Side-chain changes in a nanobody designed against a DUF192 protein

The target was a DUF192 domain-containing protein from Actinomycetes: MPTWPEGPAVLRTEHGDRLELRIATAFRTRSRGLLGLDAPPPGALLLTPASGIHTFGMRFPLDVAYLSRDLRVLAVHTVAPNRLGRPRLRARHVLEAGAGTFAPLGLVRGVRVAVEL

The starting nanobody was: QVQLQESGGGLVQAGGSLRLSCAASGHTISTYIVGWFRQAPGKEREFVGAIFWSGGSTSYADSVKDRFTISRDNAKNTVYLEMNNLKPEDTAVYYCAATKVSGYEFNFNPPSSYWGQGTQVTVSS

This is the structural model for those sequences.
């Protein structure tokens, strides 16, 4: 399974599109990125390792992509606030962004993404 | 450490009901997300449903929605799966798993989670 340092990166799609990325691997860093926010930060957040998310106490909807070990999209959808997301055991990473972010990038089930440092 | 033990499995006729229990020992699971998973022979382990640690909120696989209900009894350190209107395709070994939340994320894959050994459910036609 790929491992990355904490911090800034770039997400790249199969089409060559790029998105600002923040990588969160530590327990405490993964929990702090969205804490208390009124709006999603720009770009995306990669949570690793992870197989599920919840949105209780969140004030905005999220686009969520579940990624396999090799960064293939297993599932992608928008999650409203105050939901327990459906976990996927095959997911090893979870990618989050503000709602409406992933569709223009063509992030659909089956596509592969890359992380560039 | 947390140890989980499933019970309540068995043989049941199609249309029948069973209630599975997931009893935890070693540590309270009152602040854990608890999930039920199942695995039929020759298939991958699949998600059945989960219950959040606070407020009783649940999530279910589409194939079991409206037939299965998850509940929690924190005084007994136990989570239940009530299965109604059972079908032959529900035949599987059922596992419970528990994991902590890290902010808005969680991970049911070991080593971040604890798993029981499973209980067999067989639904005959």

The site centred on the target's Pro49–Met58 and Arg83–Arg92 stretches, flanked by helical Phe27, Arg30 and Ser31. The binder's CDR3 ran along target Ser51–His54, while CDR2 met Phe56 and Leu84. Numbering is sequential along each chain, not by an antibody scheme. All structures and outcomes were computed, and none was measured in an assay. Each candidate was made from and compared with the reference, the best design so far.

1. N107D gave a predicted gain and became the reference. Like asparagine, this CDR3 aspartate touched target Ala50 and hydrogen-bonded to Ser51, while binder Ser102 lost its bond to the target's Phe27 backbone. These contacts did not explain the gain, although a negative charge may suit this arginine-rich site.

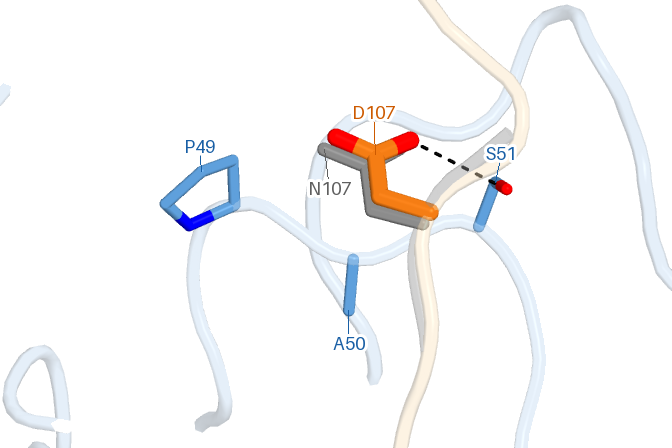
N107D beside target Pro49, Ala50 and Ser51, with the old side chain gray, the new one orange and target residues blue. Here and below, any dashes link polar atoms that lie close in one sampled model; the text goes by what most predictions agree on, which may be fewer bonds.

2. I51V+E105A+F106H caused a large predicted loss. Ala105 gave up the salt bridge to target Arg30 and contact with Ala50. His106 added backbone-directed hydrogen bonding but left target Leu84, and binder Asp107 lost its bond to Ser51. Binder position 51 remained peripheral. A polar ring may fit poorly among the target's nonpolar Ile53, Leu84 and Pro87.

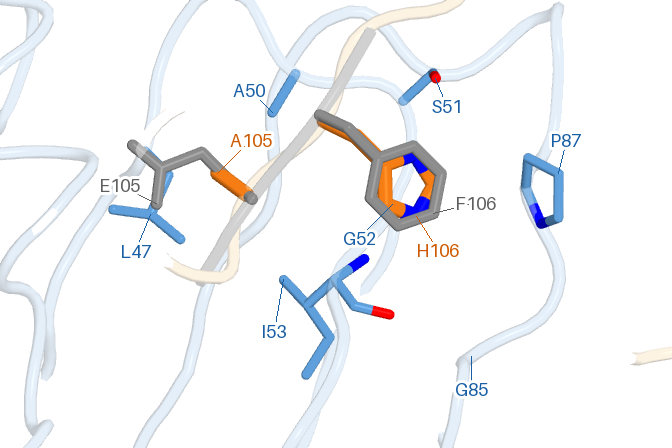
F106H and E105A near target Leu47, Ala50, Ile53 and Pro87.

3. With S102G+Y104R+E105D, predicted binding was essentially unchanged, so the reference stood. Gly102 lost contact with target Phe27. Arg104 exchanged contact with target Leu34 for a salt bridge to Glu96, and the shorter Asp105 still paired with Arg30 but no longer reached Ala50. The new charge pair may have offset the lost packing.

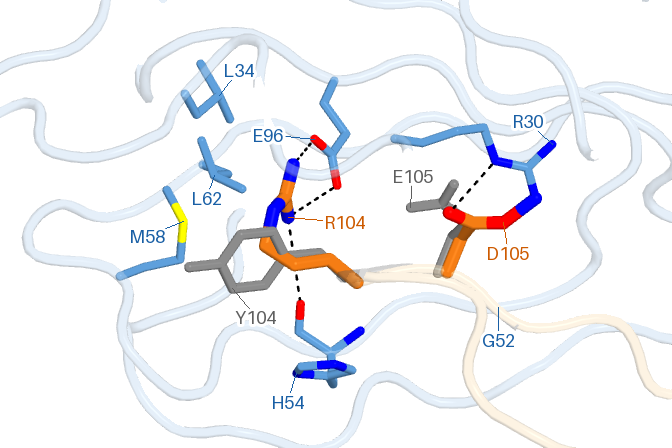
Y104R and E105D with target Arg30, Leu34, His54 and Glu96.

4. V101I+G103L+Y104K sharply reduced predicted binding. Ile101 still touched target His54. Lys104 formed a salt bridge with target Glu96 but lost the tyrosine's contacts with Leu34 and Met58. Leu103 kept its backbone bond to His54 while placing a bulky side chain against target Arg32, possibly straining a loop position suited to glycine.

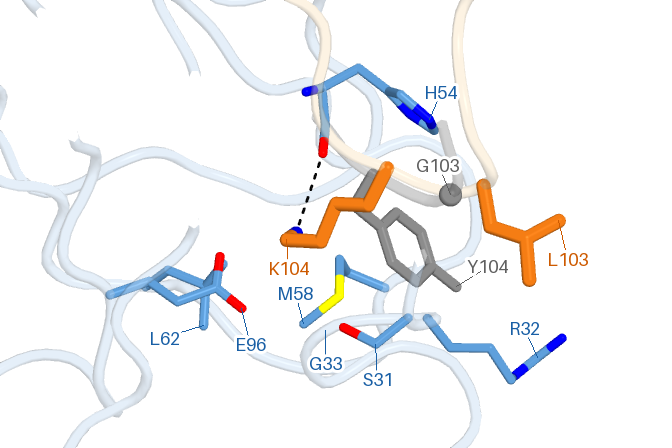
Y104K and G103L near target Arg32, His54, Met58 and Glu96.

5. For G103S+F106Y+N109H, the predicted effect was strongly negative. Ser103 added contacts with target Ser31 and Arg32. Tyr106 bonded to the target's Gly85 backbone but left Leu84. His109 lost the asparagine's hydrogen bonds to target Ala91 and Arg92, and binder Asp107 lost its bond to Ser51. The new contacts apparently could not replace this polar network.

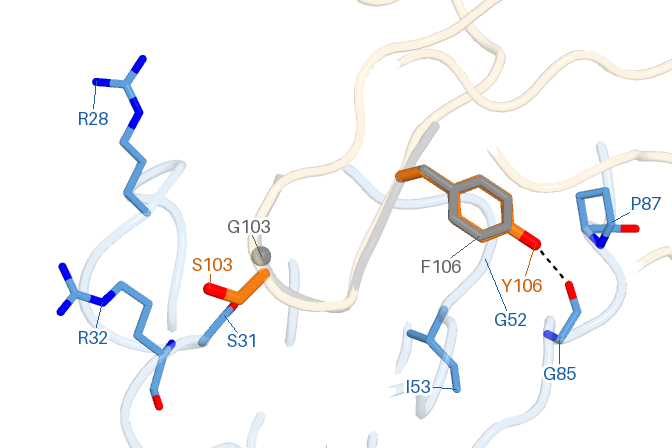
F106Y and G103S with target Ser31, Arg32, Gly85 and Pro87.

6. S57G+T58S+F108Y produced a large predicted loss. In CDR2, Gly57 only grazed target Phe56, against which serine had rested, and position 58 stayed marginal. Tyr108 kept the phenylalanine's contacts with target Ser51 and Pro87, while binder Val101 left His54. These modest shifts did not account for so large an effect.

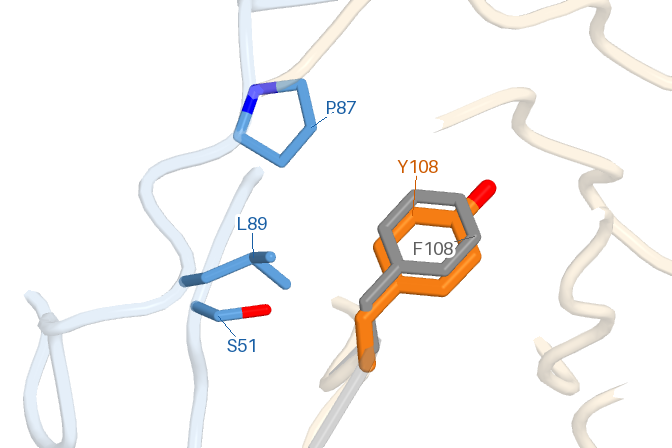
F108Y beside target Ser51, Pro87 and Leu89.

7. Predicted binding fell steeply with F52Y+E105Y+D107H. The candidate could not be placed reliably on the target, so its contacts were unknown. The changes altered a ring lying against target His54, Phe56 and Leu84 and removed the acidic partners of Arg30 and Ser51. Larger rings at binder positions 105 and 107 may have been hard to accommodate.

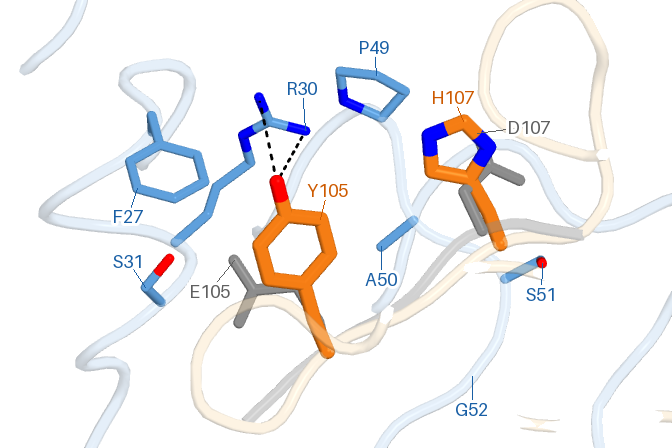
E105Y and D107H near target Arg30, Ala50 and Ser51.

8. I33M+F52T+N109F also gave a large predicted loss, and its bound position was uncertain. Binder Ile33 had been peripheral, but Thr52 offered less nonpolar surface than phenylalanine for target Phe56 and Leu84. The Phe109 side chain could not reproduce the asparagine's hydrogen bonds to target Leu89, Ala91 and Arg92. Either deficit could have contributed.

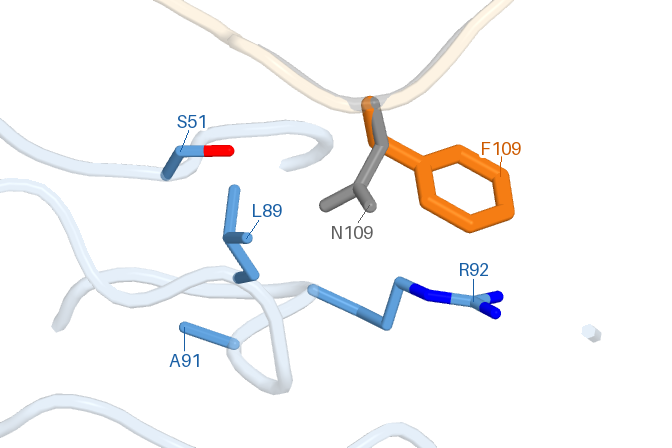
N109F with target Leu89, Ala91 and Arg92.

9. S59N+D107T+F108L had a strongly negative predicted effect and yielded no dependable model of the complex. In the reference, binder Ser59 bonded to the target's Leu84 backbone, Asp107 bonded to Ser51, and Phe108 lay against Pro87. Changing the reach, charge and shape of these side chains together may have disturbed the fit to both target loops.

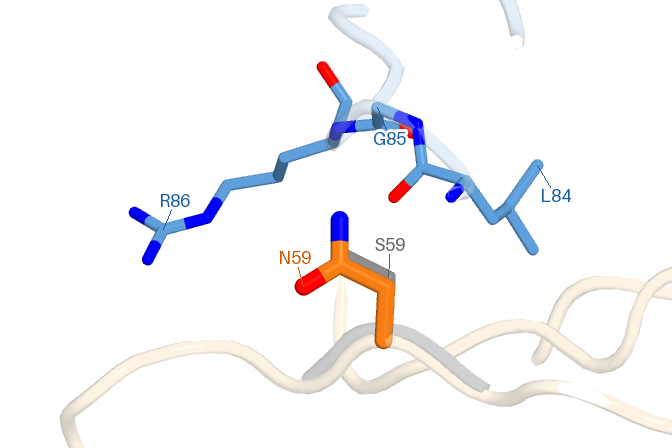
S59N, laid onto the earlier design's pose, near target Leu84, Gly85 and Arg86.

10. G55S+Y104S+E105T improved predicted binding and became the reference. Ser55 gave CDR2 a new contact with target Phe56. Ser104 shed much of the tyrosine's packing but kept the backbone bond to target His54 and gained a hydrogen bond to Glu96. Thr105 retained target Leu47 and Ala50 without the Arg30 salt bridge. Neither that bridge nor the aromatic ring was therefore essential in this combination, though no single change could be credited.

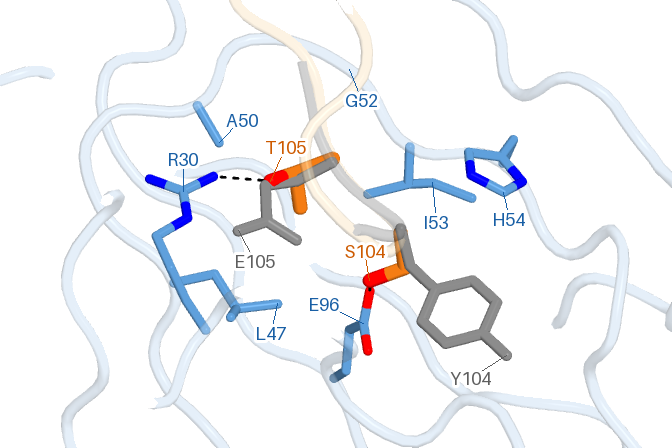
Y104S and E105T with target Arg30, Leu47, His54 and Glu96.

11. I33V+F52L+S102V brought a predicted gain, and all three changes were carried forward. Val102 nestled against target Phe27, Arg30 and Ser31, on a helix the serine had only skimmed. Leu52 kept target His54 and Phe56 and reached Leu84 as binder Val33 drew away from it. Binder Ser59 gained a bond to the target's Gly85 backbone. Better nonpolar packing at positions 52 and 102 was a plausible cause.

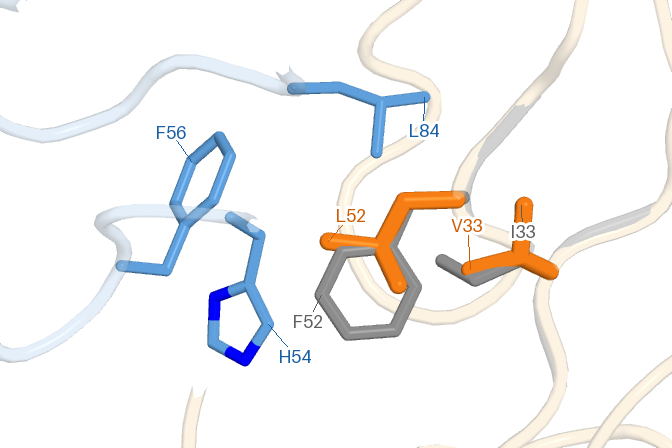
F52L and I33V near target His54, Phe56 and Leu84.

12. Predicted binding was reduced by S55Y+S104A+F108M. Tyr55 and Met108 kept their predecessors' target partners. Ala104 touched target Leu35 and His54 but, lacking a hydroxyl, lost the hydrogen bond to Glu96, and binder Ser59 lost its bond to Gly85. A small residue at 104 may need that polar link to compensate for its limited packing.

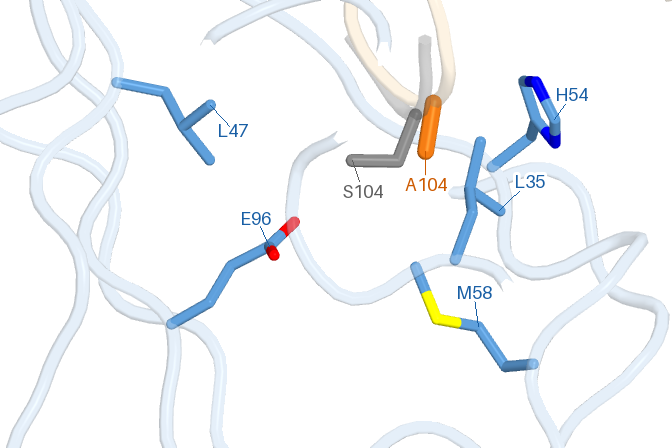
S104A with target Leu35, His54 and Glu96.

13. F106L alone caused a predicted loss. Leucine preserved the backbone bonds to target Ser51 and Gly52 and the contacts with Ile53 and Pro87, but did not reach Leu84. Histidine and tyrosine had lost the same contact, suggesting that phenylalanine's size and nonpolar ring fitted this space best.

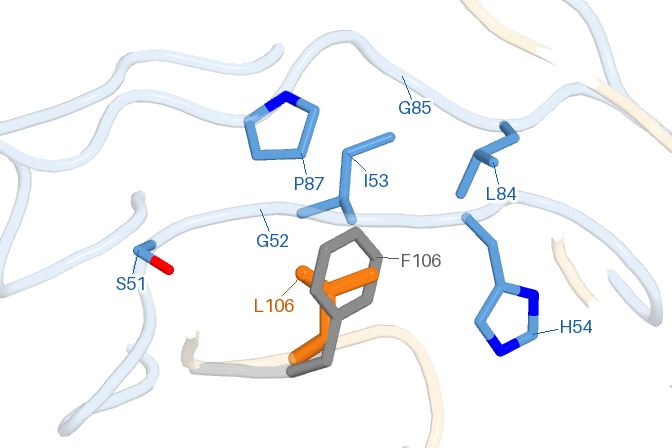
F106L among target Gly52, Ile53, Leu84 and Pro87.

14. S57W+T105L+D107M led to a large predicted loss. Trp57 extended to target Asn82 and Arg83, but binder Leu52 and Ser55 both left Phe56, perhaps displaced by the ring. Leu105 added contacts with target Arg30 and Ile53, while Met107 could not keep the hydrogen bond to Ser51. Added bulk seemed a poor substitute for the existing fit.

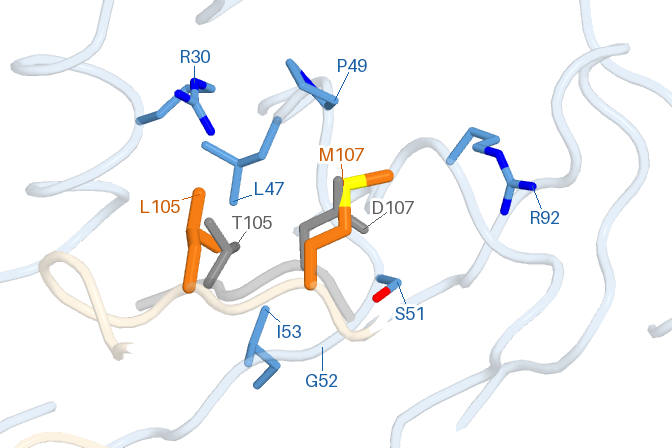
T105L and D107M near target Arg30, Pro49, Ser51 and Arg92.

15. I51K+S57R+G103T greatly reduced predicted binding. Binder Lys51 stayed peripheral and Arg57 lost close contact with target Phe56, both adding positive charge opposite an arginine-rich surface. Thr103 bonded to the target's Ser31 backbone, but binder Val102 left Arg30 and Ser104 lost its bond to Glu96. A side chain at 103 may have shifted its neighbours.

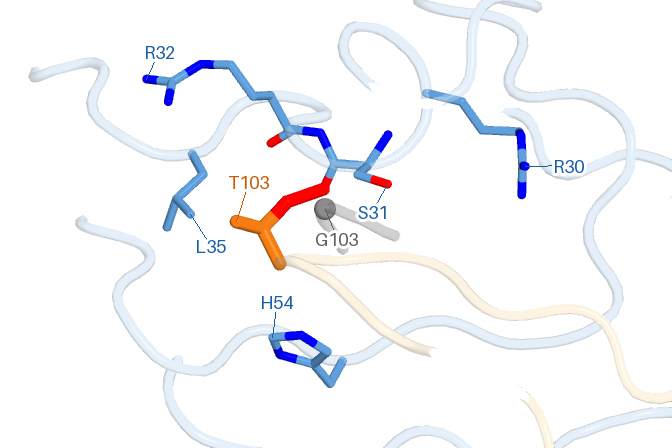
G103T with target Ser31, Arg32 and His54.

The best design was candidate 11, which carried I33V+F52L+G55S+S102V+Y104S+E105T+N107D. It showed a large predicted gain over the start and a confidently modelled interface. Its sequence was: QVQLQESGGGLVQAGGSLRLSCAASGHTISTYVVGWFRQAPGKEREFVGAILWSSGSTSYADSVKDRFTISRDNAKNTVYLEMNNLKPEDTAVYYCAATKVVGSTFDFNPPSSYWGQGTQVTVSS

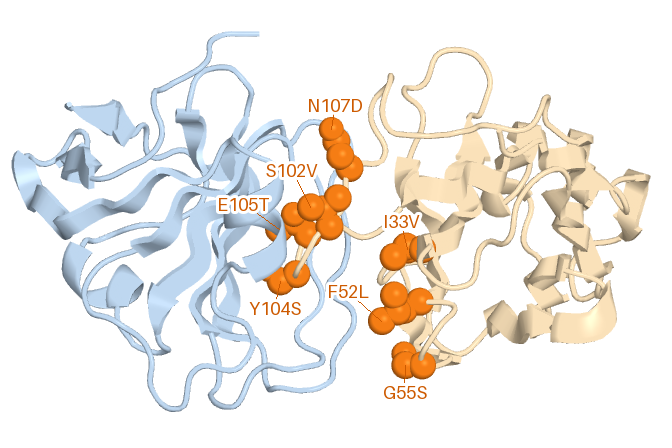
The final complex, with the target pale blue, the binder pale orange and side chains differing from the start as orange spheres.

The predictions favored a CDR3 whose backbone at positions 103, 104, 106 and 108 hydrogen-bonded along target Ser51, Gly52 and His54. Two side-chain preferences were tested in isolation: phenylalanine over leucine at binder 106, against target Ile53, Leu84 and Pro87, and aspartate over asparagine at 107, beside Ser51.

Other preferences rested on combined changes. In CDR3, they were compact nonpolar Val102 against the target helix, Gly103, Ser104 bonding to target Glu96, Thr105 against Leu47 and Ala50, Phe108 on Pro87, and Asn109 bonding to the Leu89–Arg92 segment. In CDR2, nonpolar Leu52 and small Ser55 and Ser57 surrounded target Phe56. The unchanged framework supplied Phe37 and Phe47 against target Leu89 and Pro87, and Glu44 and Asp62 as salt-bridge partners for Arg90 and Arg86.

The predictions argued against any side chain at binder 103, replacing Phe106, Phe108 or Asn109, removing the charge at 107, and bulky residues at 57, although most of these changes were never tested alone.